The target was a 3-hydroxyisobutyrate dehydrogenase-like beta-hydroxyacid dehydrogenase from Bacteroidota.

Target sequence: MLENLGQGIVDFGEGAGANVVKIAGNFMIMASMEMMAEAYTLAEKSGVDRLKVAEFFGATLFNAPIFQNYGKLIASKQYEPVGFKSKLGLKDARLAFKLSQQTETPMPVVNTVHNRLLSAVAKGWGETDWVEGVGRGVCEDAGV

Starting nanobody (VHH) sequence: EVQLVESGGGLVQAGGSLRLSCVASGIKFGFLVRAWYRQPPGNERDWVATIKWDETDYADSVKGRFTVSRDNAKNTLYLQMNSLEPEDTATYYCWDQLYIIWGQGTLVTVSS

Modelled complex:
């Protein structure tokens, strides 16, 4: 099975190899959402316009669709419509953690995203979009 | 420029089947999260199904009757709709979450 990964087609074969790449990719996306949510919340709490910060970084250091577009959703706190549920994001975080254990690959960041999404589901947000599960969680932790 | 174009809608009798297509242009190769929504006449858009990679999720009202699939080579998302009911009458929209973009919609009418 061929998988499209960003701007090209890269063949990782079928089965285990392709599954590893999906797990790693989902981890990177969730970690990126947490990182952006924390950075934009820091900006807001410091009296800086979080939308301007997100636009600046999306146009410069982080010029990729995840940062440009998920960053916009996080910075604006506009999480609708639902694309991918928070409870499914939690499942993906668990898959990444399980693989890290099986391969003895330390992944400290996976603990953060796992607990973030676990917290979202525990708060009754399992049916919300995974960008909301992360973004709203960070904001509430910081009192905004 | 990223665009989504839905097709395959039409009039069908209850119990029938339709297959909708959503063709994307301006996206290099593939998509991350893509979903089908539907807007019944006079109502808000309701979520129908999502696909991410090969993982799928469905609204309870369509589970077991609708199947979402993708053809990455054609950059196309499909919605196979079986055992259609009059309540499935709606304009069906393709949504791409990564690019934050909707298609124009395709009308499905299910007559009794």
């Amino acid at each position: 099975m061929l998988e499209n990964l960003g701007q090209g087609i890269v063949d990782f074969g079928e089965g285990a190899g392709a599954n590893v790449v999906k797990i790693a990719g989902n981890f990177m996306i969730m970690a990126s959402m947490e990182m952006m949510a924390e950075a934009y919340t820091l900006a807001e709490k410091s009296g800086v316009d979080r939308l301007k910060v997100a636009e600046f970084f999306g146009a410069t250091l982080f010029n990729a669709p995840i940062f440009q577009n998920y960053g916009k959703l996080i910075a604006s706190k506009q999480y609708e419509p639902v694309g991918f549920k928070s409870k499914l994001g939690l499942k993906d975080a668990r898959l990444a953690f399980k693989l890290s254990q099986q391969t003895e690959t330390p992944m400290p960041v996976v603990n953060t995203v796992h607990n973030r999404l676990l917290s979202a589901v525990a708060k009754g947000w399992g049916e919300t979009d995974w960008v909301e599960g992360v973004g709203r969680g960070v904001c509430e932790d910081a009192g905004v | 420029e990223v665009q989504l174009v839905e097709s395959g809608g039409g009039l069908v009798q209850a119990g029938g089947s339709l297959r909708l297509s959503c063709v994307a242009s301006g996206i290099k190769f593939g998509f991350l999260v893509r979903a089908w929504y539907r807007q019944p006449p006079g109502n808000e858009r309701d979520w129908v199904a999502t696909i991410k990679w090969d993982e799928t999720d469905y609204a309870d009202s369509v589970k077991g009757r609708f199947t979402v699939s993708r053809d990455n080579a054609k950059n196309t998302l499909y919605l196979q709709m079986n055992s259609l009911e009059p309540e499935d009458t709606a304009t069906y929209y393709c949504w791409d979450q990564l690019y934050i973009i909707w298609g124009q919609g395709t009308l499905v009418t299910v007559s009794s």

All structures and binding outcomes described here were predicted by computation, and none was measured experimentally.

The first step made the mutation F31->P in the binder's CDR1 (numbering is sequential along each chain). F31 had no stable contact with the target. The variant underperformed the starting design in silico and was dropped. P31 formed no stable contact either, although binder W95 gained packing against target V82. The contacts did not explain the decline, but proline restricts the backbone and may have disfavored the loop's bound shape.

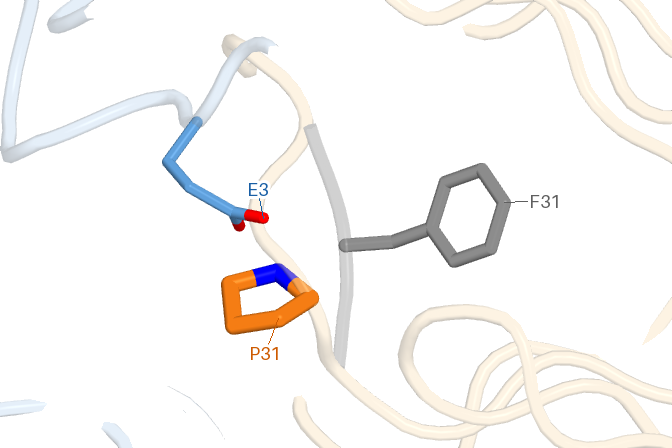
F31->P near target E3, with the old binder superimposed on the new pose, the old side chain in gray, the new one in orange and the target residue in blue. Throughout, dashed lines are the polar contacts of just the one model drawn; only those that persist from model to model count as bonds in the text.

The second step, K28->R, changed a CDR1 lysine that only grazed target G6 and Q7. It also underperformed the starting design. R28 formed a backbone-to-backbone hydrogen bond with target G6, while binder T50 lost its packing on target G83. The new bond did not use the arginine side chain and may not have offset that loss.

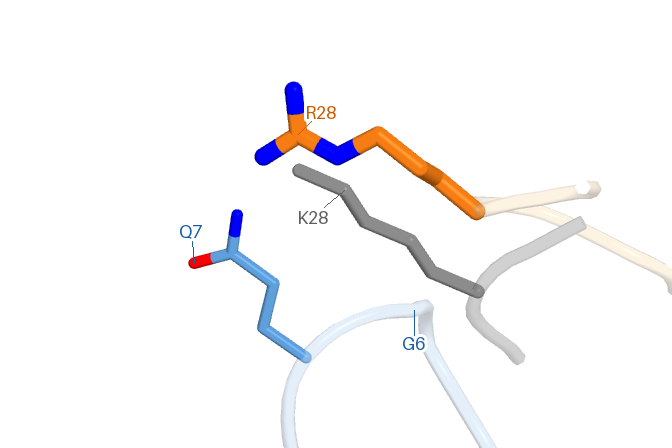
K28->R beside target G6 and Q7.

In CDR2, D57->I replaced an aspartate that lay against target K85 and L88 and formed a salt bridge with K85. This variant underperformed the starting design by a wide margin. I57 touched target F84 and L88, but the salt bridge was gone, as was the packing of binder T50 on target G83 and binder E55 on target F84. Hydrophobic contact appeared to be a poor substitute for a charge paired with the target lysine.

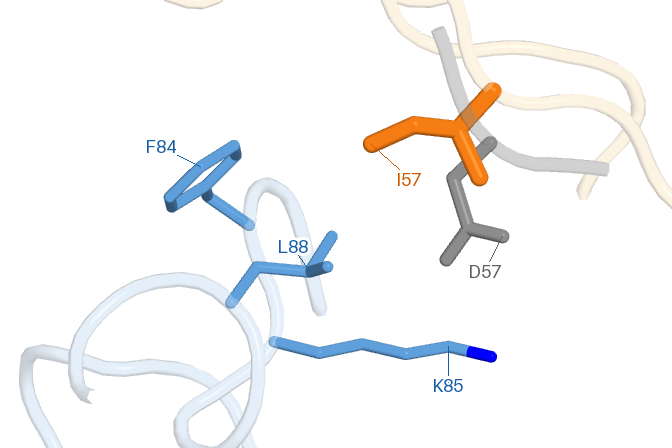
D57->I with target F84, K85 and L88.

The next step was I100->L in CDR3, where the isoleucine rested against target N69 and L73. The variant outperformed the starting design in silico and became the best design so far, so later steps carried L100. The leucine touched the same residues, leaving no change in contacts to account for the gain. Its branch point, farther from the backbone, may have fitted this target helix more comfortably.

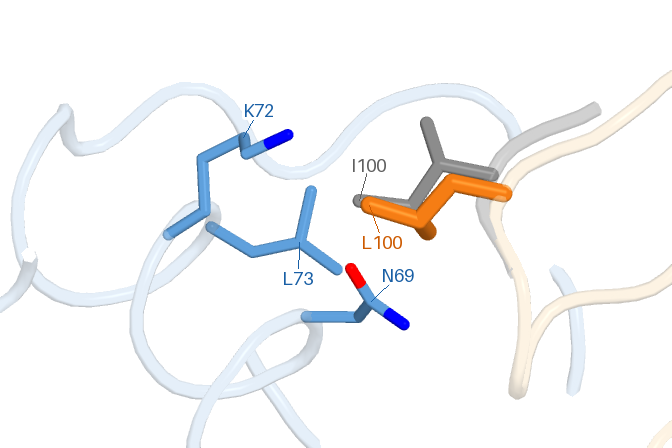
I100->L alongside target N69, K72 and L73.

Nearby, L98->H altered a binder residue that packed against target P65 and I66 and hydrogen-bonded to target N69 through the backbone. The result underperformed the best design so far. H98 retained the P65 contact and the hydrogen bond but no longer reached I66. A flat, polar ring probably suited this hydrophobic patch less well than leucine did.

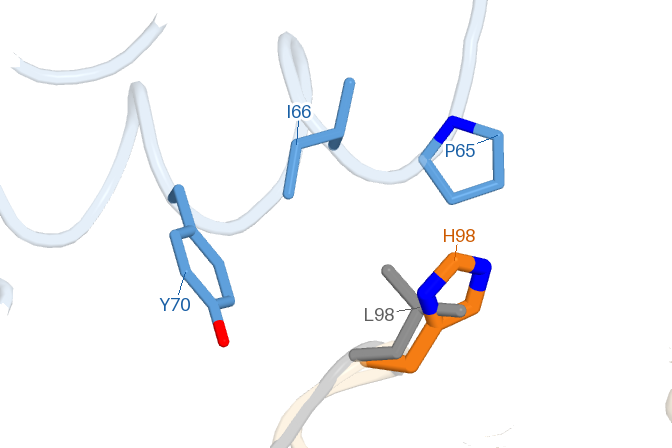
L98->H facing target P65, I66 and Y70.

The mutation Q97->L replaced a CDR3 glutamine that hydrogen-bonded to target Y70 and D129 and also leaned on Y70. In silico, it greatly underperformed the best design so far. The binding arrangement could not be predicted reliably, so no contacts could be assigned to L97. A leucine side chain cannot form the amide's hydrogen bonds, which was a plausible cause.

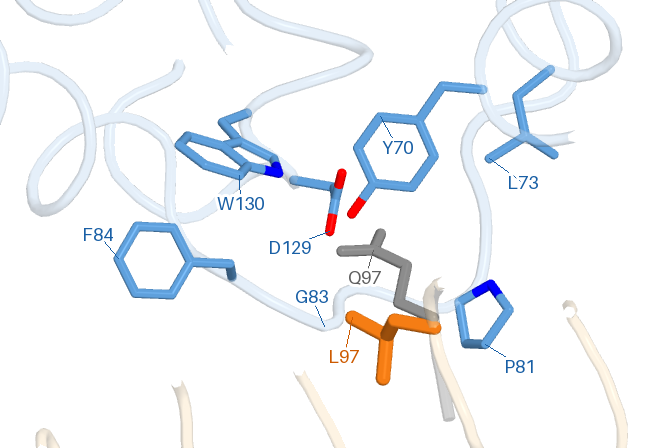
Q97->L among target Y70, L73, P81, G83, F84, D129 and W130.

Back in CDR2, K52->R changed a lysine that hydrogen-bonded to target N26, packed against F84 and W130, and formed a salt bridge with D92. The variant underperformed markedly. R52 kept the salt bridge and the F84 contact but lost N26 and W130. Binder E55 and D57 also lost their packing on target F84 and L88, respectively, while binder W53 gained a contact with target L5. Keeping the charge was not enough, probably because the bulkier group missed the N26 hydrogen bond and disturbed its neighbors.

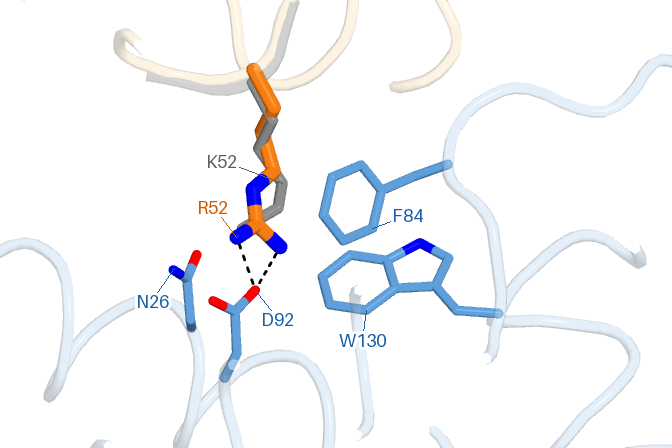
K52->R with target N26, F84, D92 and W130.

The following step, K52->T, replaced the same lysine, with its contacts to target N26, F84, D92 and W130. It too heavily underperformed the best design so far. T52 touched only F84, and binder E55 and D57 lost the same packing as with arginine. Both a long and a short replacement had thus given up the N26 hydrogen bond and loosened nearby packing, suggesting that the position depended on precise placement of a polar group.

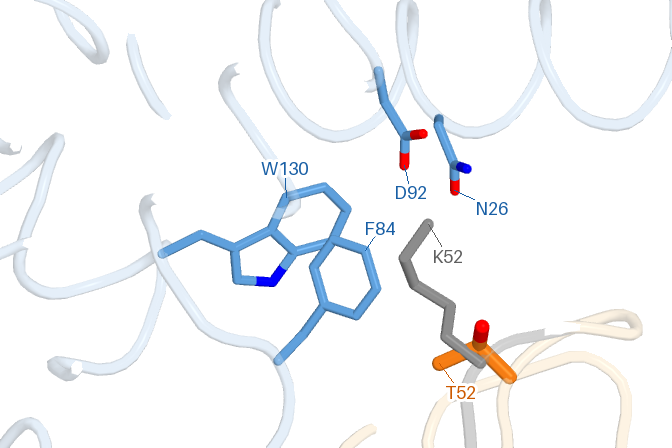
K52->T amid target N26, F84, D92 and W130.

D54->Y exchanged a CDR2 aspartate that formed a salt bridge with target K22. This design underperformed in silico, and D54 was retained. The tyrosine lay against target M1 instead. Contact with the likely mobile end of the target chain was presumably worth less than a charge pair with a helix.

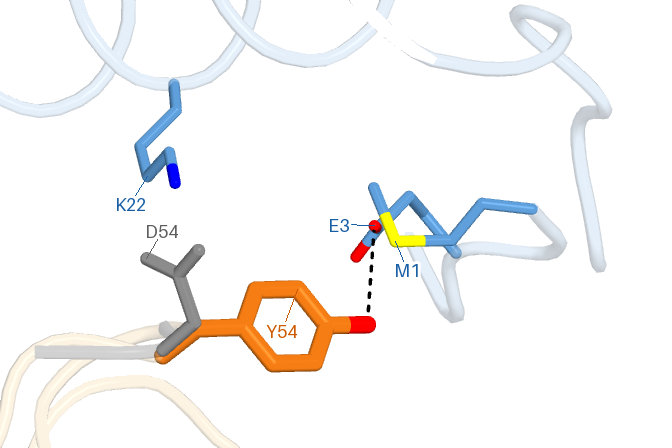
D54->Y near target M1, E3 and K22.

In CDR1, L32->I changed a leucine that touched target I29. The variant performed about as well as the best design so far and was not adopted. I32 had no persistent contact with the target, which suggested that the I29 contact contributed little to predicted binding.

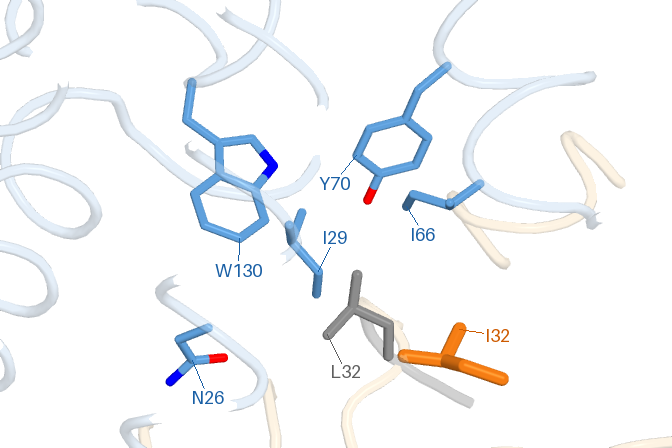
L32->I with target N26, I29, I66, Y70 and W130.

The mutation E55->Q neutralized a CDR2 glutamate that packed against target F84 and formed a salt bridge with K91, while also lying near the negative charge of target D92. The outcome was essentially unchanged, so E55 stayed. Q55 kept the F84 contact, and binder W53 gained one with target L5. Losing the attraction to K91 may have been balanced by relief of the repulsion from D92.

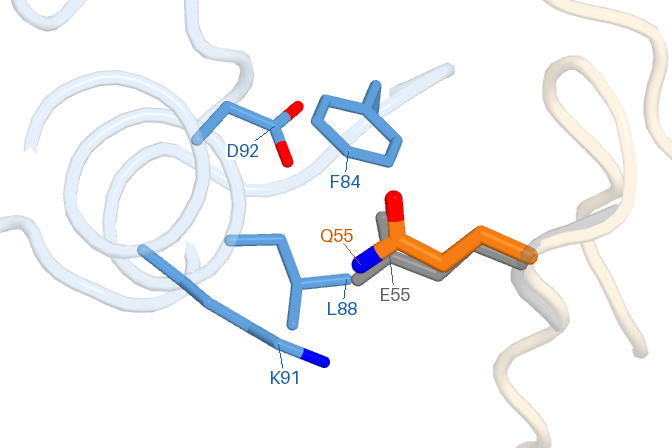
E55->Q beside target F84, L88, K91 and D92.

Q97->M returned to the binder glutamine that hydrogen-bonded to target Y70 and D129. The variant underperformed the best design so far by a large margin. M97 packed against target Y70, G83 and D129 without hydrogen bonding, and binder L32 and E55 lost contact with target I29 and F84, respectively. Filling the space with a nonpolar chain probably left the target's polar groups without a partner.

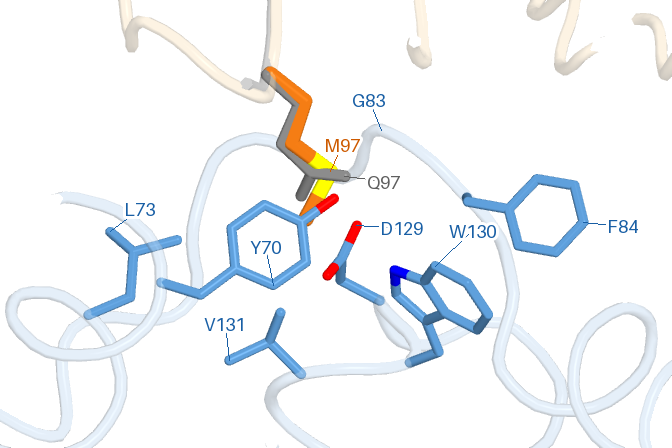
Q97->M surrounded by target Y70, L73, G83, F84, D129, W130 and V131.

The next step, Q97->R, put a positive charge in place of that same partner of target Y70 and D129. It also strongly underperformed in silico. R97 formed a salt bridge with target D129, hydrogen-bonded to the backbone of Y79 and P81, and packed against Y70 and G83. Binder W95 gained contact with target V82 as well. However, binder T50 lost its hydrogen bond to target G83, and binder W47 and E55 lost their packing on target K85 and F84. Accommodating arginine seemed to cost more across the interface than its local bonds returned.

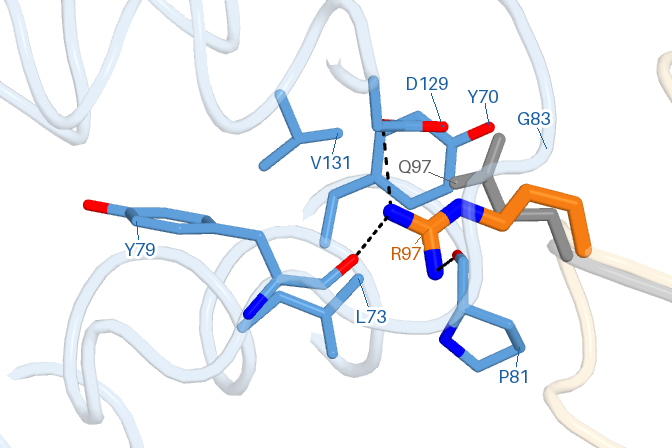
Q97->R with target Y70, L73, Y79, P81, G83, D129 and V131.

W53->D replaced a CDR2 tryptophan that lay against target K22 and hydrogen-bonded to N26. The variant roughly matched the best design so far and was not carried forward. D53 preserved both interactions, implying that the large aromatic ring was dispensable when a smaller polar group could reach the same partners.

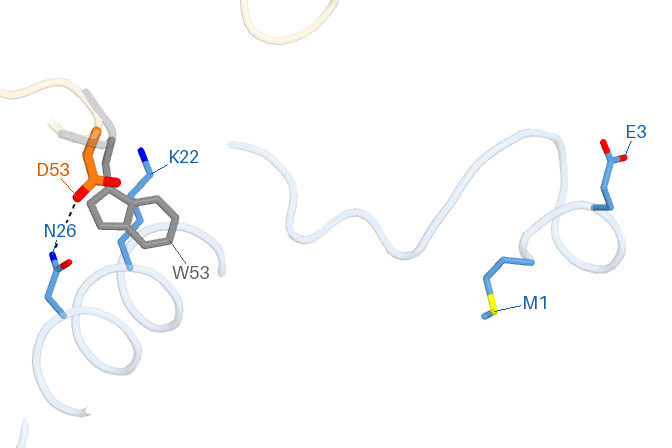
W53->D near target M1, E3, K22 and N26.

The mutation T50->D changed a CDR2 threonine that hydrogen-bonded to the backbone of target G83. It underperformed severely in silico. D50 made only marginal contact with G83, and the binder shifted on the target. Binder F31 now touched target G25 and I29, and binder E55 paired with target K22. Meanwhile, binder W47, W53 and E55 lost their respective interactions with target K85, N26 and F84. A carboxylate cannot donate a hydrogen bond as a hydroxyl can and is costly to bury, so it may have been poorly tolerated against this target loop.

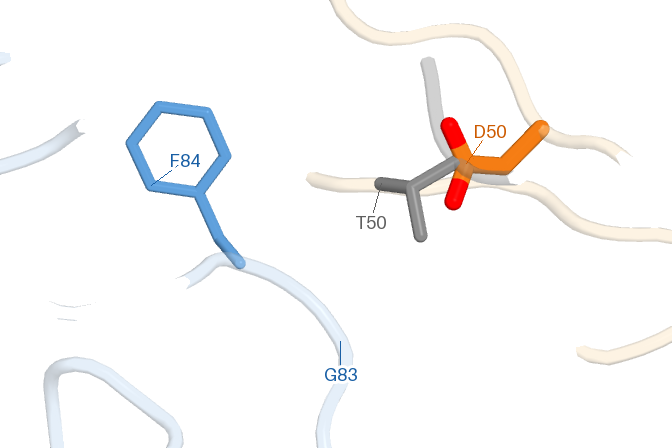
T50->D beside target G83 and F84.

K52->N placed an amide where the binder lysine had hydrogen-bonded to target N26, touched F84 and W130, and paired with D92. The variant outperformed the best design so far in silico and was kept. N52 retained the N26 hydrogen bond and the F84 contact while giving up W130 and D92, and binder W53 gained packing on target V21. Together with the arginine and threonine variants, this suggested that reaching N26 without disturbing neighboring residues mattered more than the salt bridge.

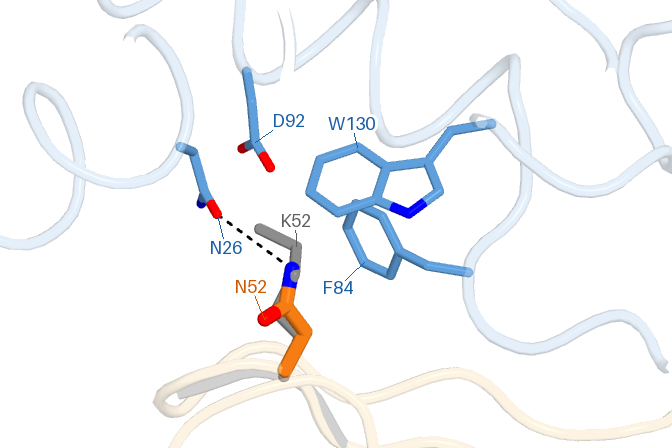
K52->N with target N26, F84, D92 and W130.

The best design overall combined I100->L and K52->N. It far outperformed the starting design in silico, and its interface was predicted with confidence.

Final sequence: EVQLVESGGGLVQAGGSLRLSCVASGIKFGFLVRAWYRQPPGNERDWVATINWDETDYADSVKGRFTVSRDNAKNTLYLQMNSLEPEDTATYYCWDQLYLIWGQGTLVTVSS

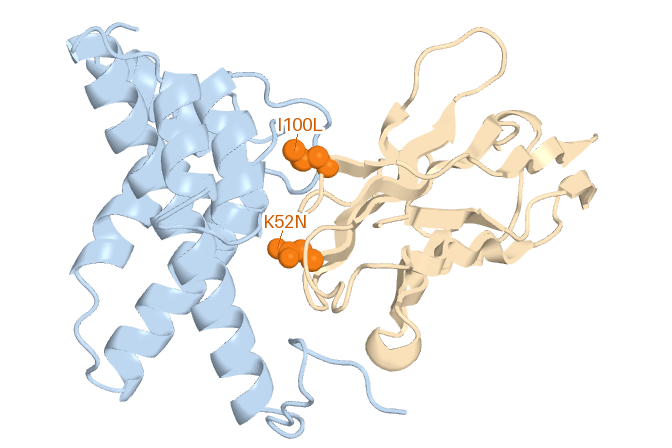
The final complex, with the target in pale blue, the binder in pale orange and the changed side chains, N52 and L100, as orange spheres.

Overall, the predictions favored closely fitted, uncharged polar side chains at three binder positions. These were threonine at 50 for the target G83 backbone, asparagine at 52 for target N26, and glutamine at 97, which hydrogen-bonded to target Y70, D129 and W130 in the final design. Around them, the predictions favored aspartates at 54 and 57, opposite target K22 and K85, and leucines at 98 and 100, against the helical target surface from P65 to L73. Binder V33, Y37, W47, W95 and W102 also covered the target loop from P81 to K85, although their contributions were not tested. Binder positions 32, 53 and 55 each tolerated the one substitution tried.

The predictions disfavored nonpolar side chains or arginine at binder position 97, aspartate at 50, and replacements at 52 that lost the hydrogen bond to target N26. They also disfavored trading the acids at 54 and 57 for hydrophobic contact, as well as histidine at 98, proline at 31 and arginine at 28. On this target, a bulkier side chain or an added salt bridge did not improve predicted binding when it displaced the hydrogen bonds and packing around it.